# Substitutions in a minibinder against a NUDIX hydrolase

The target was a NUDIX hydrolase from Alphaproteobacteria, possibly a single domain of the full protein.

Target sequence: MAARRKKQVAALCWRRRKGKVEVLLVTSRETKRWVTPKGWPLPGLQDVTAARREAFEEAGVEGHVRKRSIGHYDYGKRLAGGEVQPCRVTVFGLEVTQEKKSWPEKRQRKRKWFVAEAAAKKVDEAGLKQIISYFAS

Starting binder sequence: NKNYTPDERLVFRLYAKVERMYKKLYPGGPTLEQAEAAKKEFKKNASSPLEQMVVGYVYKKEQDKLEEAR

Backbone model:
Amino acid sequence: MAARRKKQVAALCWRRRKGKVEVLLVTSRETKRWVTPKGWPLPGLQDVTAARREAFEEAGVEGHVRKRSIGHYDYGKRLAGGEVQPCRVTVFGLEVTQEKKSWPEKRQRKRKWFVAEAAAKKVDEAGLKQIISYFAS
Amino acid sequence: NKNYTPDERLVFRLYAKVERMYKKLYPGGPTLEQAEAAKKEFKKNASSPLEQMVVGYVYKKEQDKLEEAR
């Protein structure tokens, strides 16, 4: 039997600069891949609230979220021992209004702004590339 | 934080409490066995169903960190 797909939530952290949409990405802790902030749903909280928390915890940003998600994408999460856990990530837009200089995962992750087209190239997952490109259009 | 409701703030306080307990026990981060033992201990002392759910979430978050690092 195939492993059941687990749900995650993510925040597409964005801003507008000089008429262009920019997206804030962070590196994953182990592989140092560029990704949007993401994590598991939070018991007792809406998915959009969980995504807001991940944006703060991982990227040190706050802002305005839209309750309706942008979309979702699938990826395979590599587990210890080499097993792959299929995951579906629901992505919410977060318009960044504050960037903190200190945040919980600052020492573990880099964060960087990219013009949306460049951000789409930096991330690995085809579905995430499509979400970034769709959002920025 | 004015961007969260009172109920959301309560939930975040519970997360902070559980995360501090993990950091006290395992300042450099737990092994999987240590994380499981901590989960059992925290659930035994949990005062509400919500706190038990928060303990499970923090355990899952620690497991995720360990699986990413491996």

The site on the target included the loop from W40 to L45, the helical residues T49, R52 and R53, and a strand running into a loop from K77 to G81. Target K6, R29, E30, K32 and E105 added further charged groups.

All structures and binding outcomes described here were predicted by computation, and none came from an experiment. The binder was a 70-residue minibinder with three helices. Each round was built on and compared with the working design, meaning the best variant up to that point.

## Round 1: E8D

The modelled interface deteriorated with E8D. This substitution in helix 1 kept the negative charge but shortened the side chain. Neither the starting design nor the variant could be placed reliably on the target, so contacts offered no explanation. E8 was kept.

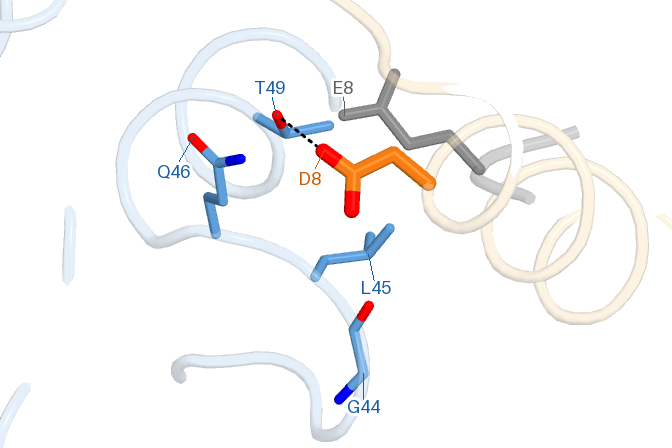
E8D near target G44, L45, Q46 and T49, with the old side chain gray, the new one orange and target residues blue, as in all close-ups. Only one of the repeated predictions is pictured each time, with dashes for its possible hydrogen bonds; the description keeps to bonds found in a majority of the models.

## Round 2: Y4L+F12Y

With Y4L+F12Y, the modelled interface deteriorated. The pair removed an aromatic ring from the binder's N-terminal loop and added a hydroxyl to a ring in helix 1. The binding geometry remained uncertain and neither substitution could be blamed individually, so both were dropped.

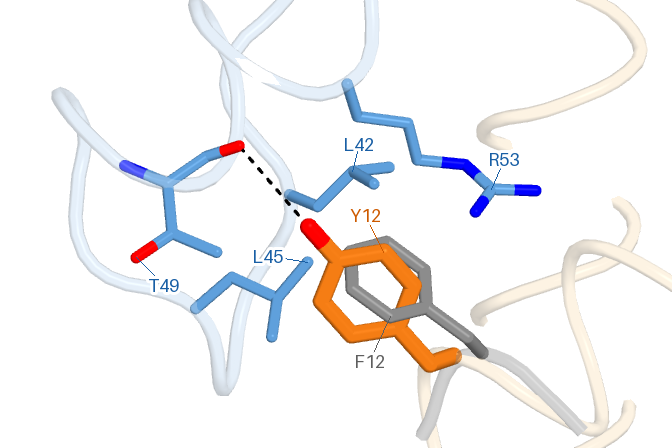
F12Y with target L42, L45, T49 and R53.

## Round 3: V11M

V11M left the modelled interface about the same. A branched hydrophobic side chain in helix 1 became longer and more flexible, but the binder still had no well-defined position on the target. Valine stayed.

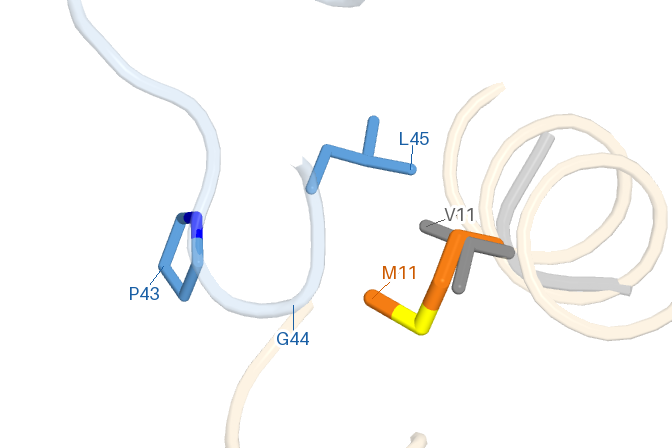
V11M beside target P43, G44 and L45.

## Round 4: D64A+R70P

D64A+R70P made little difference to the modelled interface. It removed a negative charge from helix 3 and a positive one from the binder's last residue. With no dependable complex before or after, the result said little about either position, and the starting sequence remained the working design.

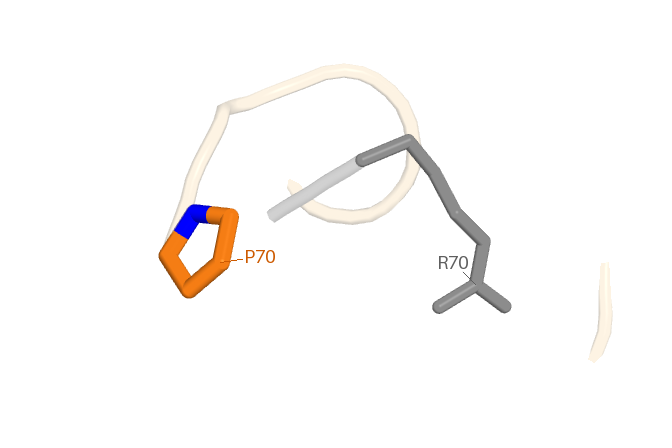
R70P, with the old binder overlaid on the new pose and no target residue near enough to draw.

## Round 5: E68D+R70Q

The modelled interface improved with E68D+R70Q, and the binder now took up a credible position. D68, in helix 3, formed a salt bridge with target R29, while Q70, in the terminal loop, rested against target A80.

An acidic residue suits an arginine partner, and removing the binder's own arginine may have eased its approach to a site rich in basic residues. The two effects could not be separated. Both substitutions entered the working design.

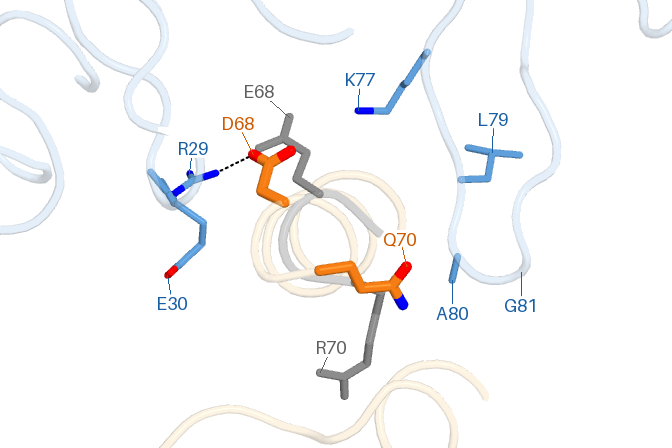
E68D+R70Q with target R29, E30, K77, L79, A80 and G81.

## Round 6: K65E

K65E caused the modelled interface to deteriorate sharply. K65, in helix 3, had only grazed target R29, yet the glutamate variant could no longer be placed with confidence. An acid near an arginine might have seemed favorable, and that faint contact did not explain the loss. Lysine was retained.

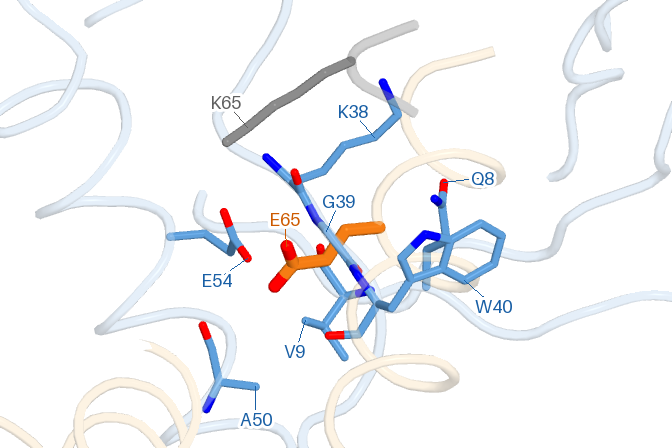
K65E overlaid on the earlier design's pose, with target Q8, V9, K38, G39, W40, A50 and E54.

## Round 7: Q70M

After Q70M, the modelled interface was essentially unchanged. Methionine lay against target A80 as glutamine had, suggesting that this terminal contact did not require a polar side chain. Binder Y15 lost its packing with target L42, and binder D64 with target W40, at no evident cost. Q70 stayed.

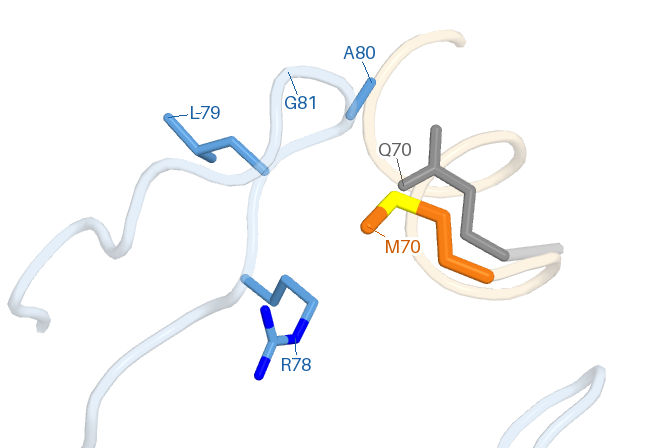
Q70M beside target R78, L79, A80 and G81.

## Round 8: K61V

The modelled interface deteriorated severely with K61V. The helix 3 lysine had made marginal contact with target E57 and E105, and with valine the binder's placement became uncertain. Attraction between opposite charges needs little direct contact, so lysine may have supplied a pull that a short, neutral side chain could not. The substitution was discarded.

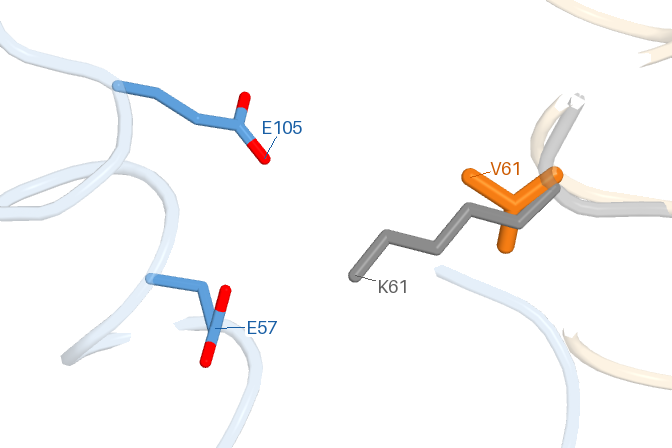
K61V superimposed on the earlier design's pose, with target E57 and E105.

## Round 9: N3V+M53Q

N3V+M53Q left the modelled interface at about the same level. In the N-terminal loop, the backbone hydrogen bond from binder N3 to target R52 disappeared, and V3 found no lasting partner. In helix 3, Q53 took over methionine's contact with target P43. Packing of binder Y15 and D64 against target L42 and W40, respectively, was lost. The pair was not carried forward.

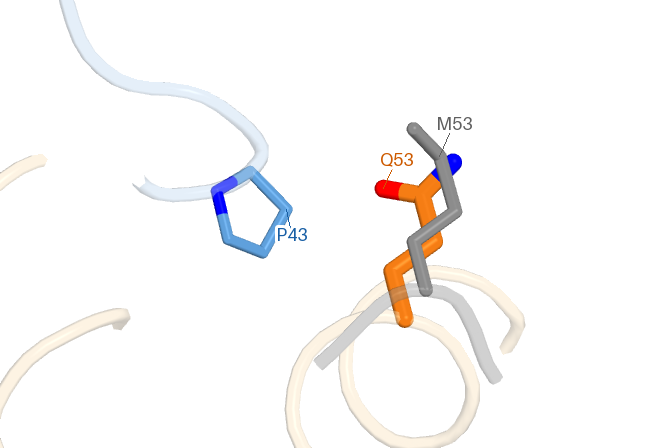
M53Q next to target P43.

## Round 10: E67A

With E67A, the modelled interface improved greatly. E67, in helix 3, had packed against target L79 and A80 and hydrogen-bonded to the A80 backbone. Alanine kept the packing without that bond, and binder L32, in helix 2, now reached target A80 too. Binder Y15 and D64 gave up their respective packing with target L42 and W40.

A methyl group probably let this nonpolar patch settle closer to the binder, without the cost of partly burying a carboxylate. E67A joined the working design.

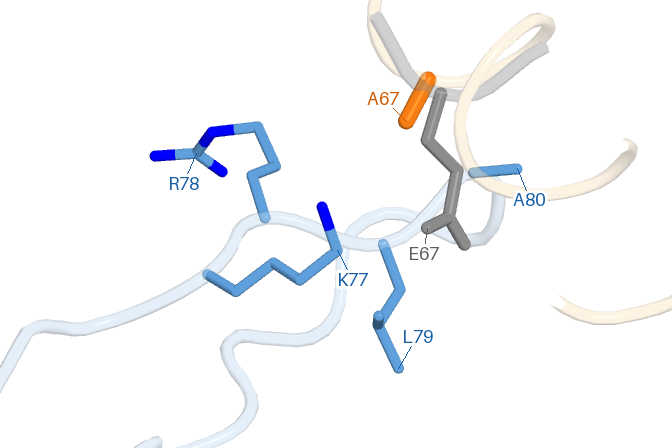
E67A with target K77, R78, L79 and A80.

## Round 11: F12Q

F12Q brought a large deterioration in the modelled interface. The helix 1 phenylalanine had lain against target L42, L45 and R53, whereas glutamine only skimmed target L45, T49 and R53.

The binder shifted. Its Y15 left target R53 for L42 and the P43 backbone, and its E8 gained a hydrogen bond to the target Q46 backbone. Binder L32 lost target A80, and binder Y57 lost its hydrogen bond to target E54. The new contacts apparently could not replace a broad hydrophobic ring, and F12 was kept.

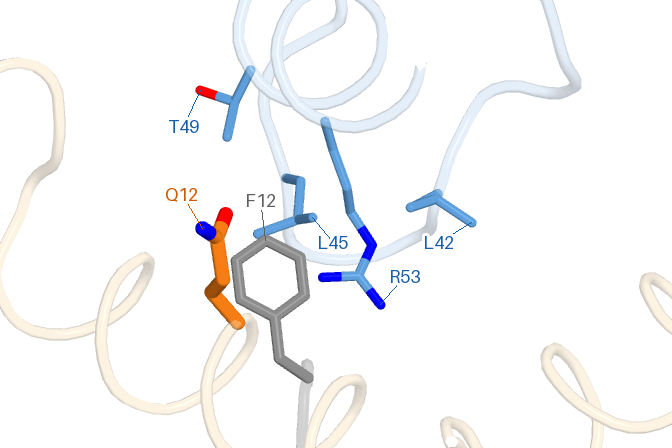
F12Q among target L42, L45, T49 and R53.

## Round 12: E8Y

The modelled interface deteriorated markedly after E8Y. Binder E8 had packed against target L45 and T49 and formed a hydrogen bond with T49. The tyrosine variant had no reliable placement, perhaps because a bulky, rigid ring could not reproduce that geometry. Glutamate remained.

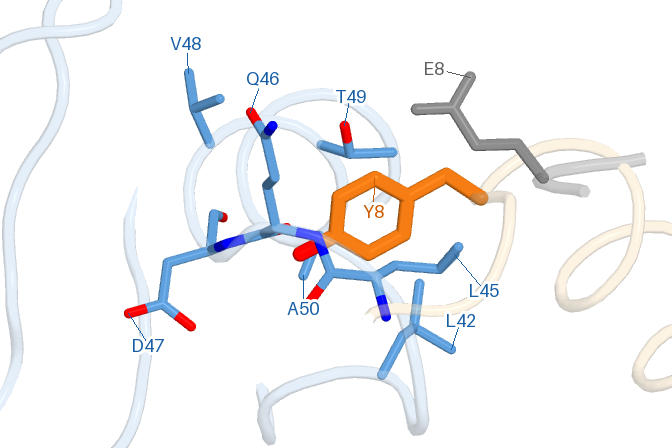
E8Y overlaid on the earlier design's pose, with target L42 and L45 through A50.

## Round 13: D64F

With D64F, the modelled interface deteriorated steeply. D64, in helix 3, had made a hydrogen bond with target W40 and a salt bridge with target K77. Phenylalanine instead packed against target K6, W40, K77, L79 and Q85, and the binder moved.

Binder F12 and Y15 gained packing with target T49 and L42, respectively, but binder L32 lost target A80 and binder Y57 lost target W40 and P41. Wider contact seemed a poor exchange for well-matched polar interactions. D64 stayed.

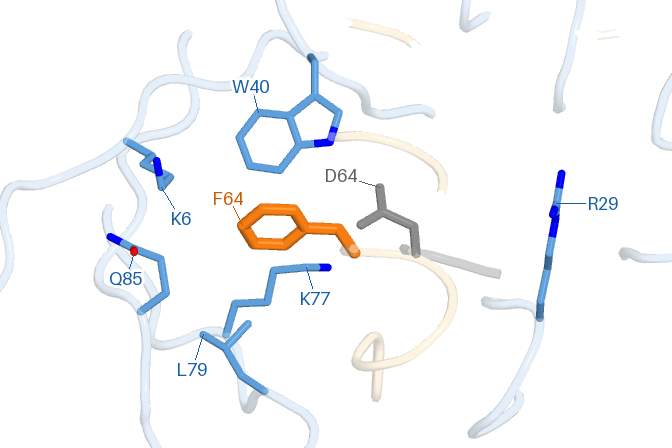
D64F with target K6, R29, W40, K77, L79 and Q85.

## Round 14: D7K

D7K improved the modelled interface. Aspartate, early in helix 1, had scarcely reached target L45. Lysine lay along target G44 and L45 and hydrogen-bonded to the G44 backbone. Its longer hydrocarbon chain and terminal amine plausibly suited a loop offering both nonpolar surface and a backbone carbonyl. The working design took on D7K.

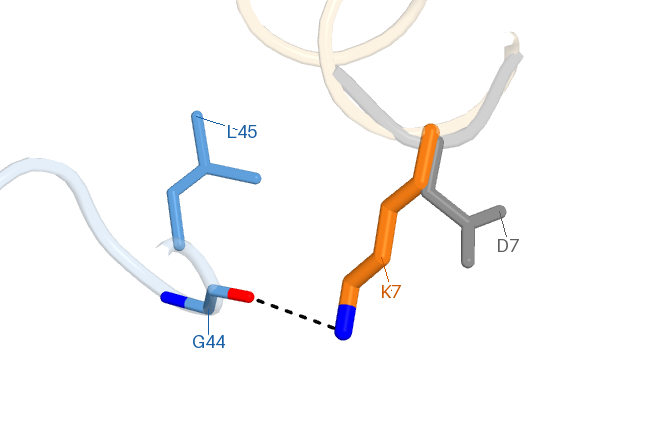
D7K beside target G44 and L45.

## Round 15: N1R

N1R had no appreciable effect on the modelled interface. The binder's first residue traded a glancing contact with target E62 for an equally faint one with target R52, consistent with a loose terminus that contributed little. N1 was retained.

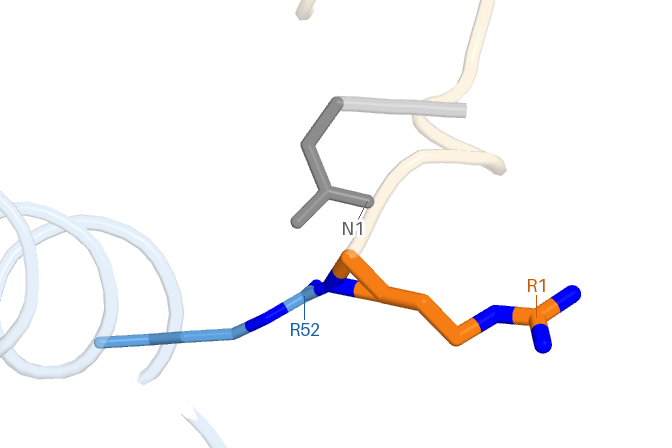
N1R near target R52, with the old binder overlaid on the new pose.

## Round 16: E8L

A large deterioration of the modelled interface followed E8L. Leucine might have suited target L45, but it could not make glutamate's hydrogen bond to target T49, and the binder's position became uncertain. Aspartate and tyrosine had also fared worse, although aspartate was tested before the complex was well defined. Together, these variants suggested that both reach and a carboxylate mattered. E8 was kept.

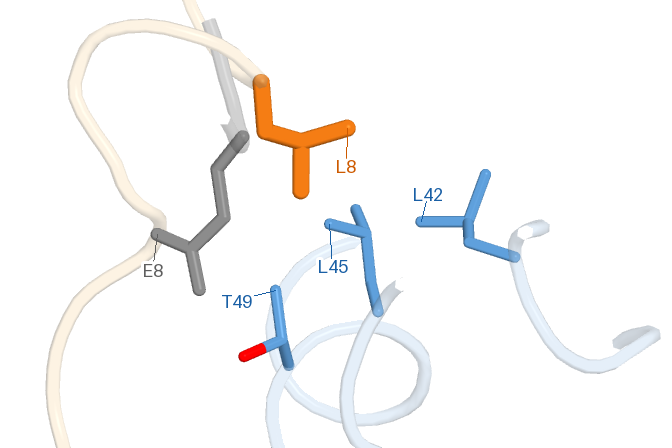
E8L superimposed on the earlier design's pose, with target L42, L45 and T49.

## Round 17: A67N

The modelled interface deteriorated strongly with A67N. Asparagine kept the packing against target L79 and A80 and added a hydrogen bond to the A80 backbone, while binder D68 gained contact with target E30. However, binder L32 lost its contact with target A80.

Glutamate at position 67 had likewise made the backbone bond without the L32 contact. Both larger polar side chains probably obstructed a closer fit, and alanine stayed.

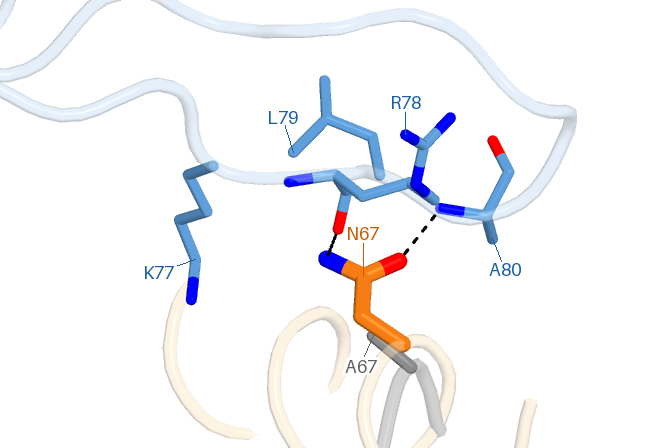
A67N with target K77, R78, L79 and A80.

## Round 18: Y57F+K60Q

Y57F+K60Q, both in helix 3, made the modelled interface deteriorate considerably. Y57 had covered target W40, P41, L42 and P43 and hydrogen-bonded to target E54. Phenylalanine, lacking the hydroxyl, kept only P41 and P43. Position 60 lay against target W40 as either lysine or glutamine.

New contacts from binder N3, Y15 and D68 to target R52, L42 and E30, respectively, did not compensate. The cause could have been the altered ring, the lost lysine or both. Neither substitution was adopted.

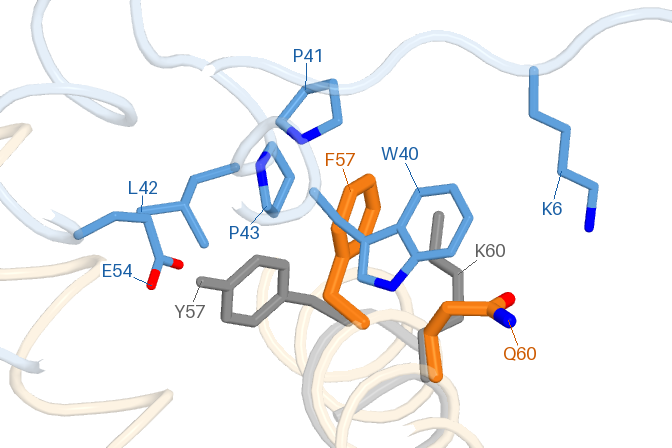
Y57F+K60Q with target K6, W40, P41, L42, P43 and E54.

## Round 19: M53Q+Y57I

With M53Q+Y57I, the modelled interface improved. Q53 preserved the packing against target P43, while I57 only brushed target W40 through P43 and made no bond to target E54. Binder Y15 gained packing with target L42, and binder V54 with target P43. Less favorably, binder K60 approached the similarly charged target K6, and binder K7 lost its packing with target L45.

The tyrosine hydrogen bond was therefore dispensable in this setting. A smaller residue at 57 may have let its neighbors settle onto the target loop, but Y57I was never tested alone, so the credit belonged to the pair. Both were carried forward.

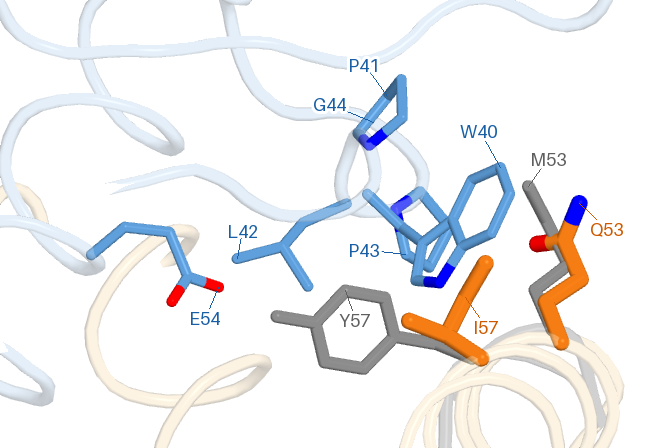
M53Q+Y57I with target W40, P41, L42, P43, G44 and E54.

## The final design

The best variant in the series was that of round 19, carrying D7K+M53Q+Y57I+E67A+E68D+R70Q. Its modelled interface was greatly improved over the start and was predicted with confidence.

Final binder sequence: NKNYTPKERLVFRLYAKVERMYKKLYPGGPTLEQAEAAKKEFKKNASSPLEQQVVGIVYKKEQDKLADAQ

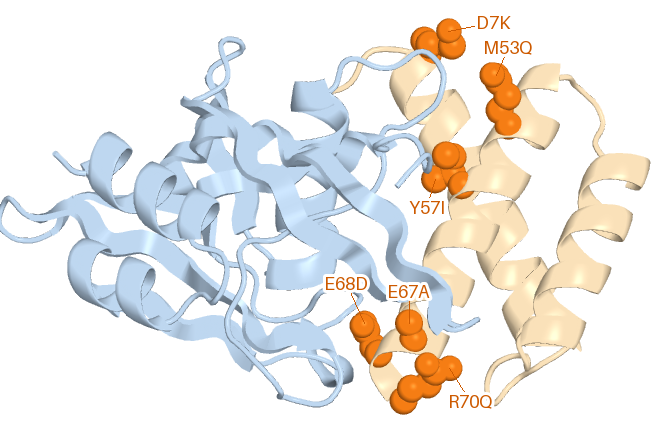
The whole final complex, with the target pale blue, the binder pale orange and side chains that differ from the start shown as orange spheres.

## What this target wants from a binder

On binder helix 1, the predictions favored a hydrophobic ring at position 12 against target L42, L45 and R53, and glutamate at 8 reaching target T49. Binder Y4, V11 and Y15 extended this surface. Lysine was preferred to aspartate at 7, although it was not among the steady contacts of the final complex.

Along helix 3, binder L50, Q53 and V54 gathered around target P43, and isoleucine at 57 was favored in combination with Q53. Further along, charge pairing dominated: binder K61 formed a salt bridge with target E105, binder D64 paired with target K77 while hydrogen-bonding to W40, and binder D68 paired with target R29. Lysine was also preferred to glutamate at 65, for unclear reasons. Against target L79 and A80, the predictions favored a small alanine at 67, with binder L32, Q63 and Q70 completing the contact. The terminal positions, 1 and 70, tolerated the single substitutions tried.

The predictions argued against replacing binder E8, putting glutamine at 12, removing or reversing the charges at 61 and 65, trading D64 for an aromatic ring, or combining Y57F with K60Q. They also disfavored larger polar residues at 67, where a close fit appeared to be worth more than an extra hydrogen bond.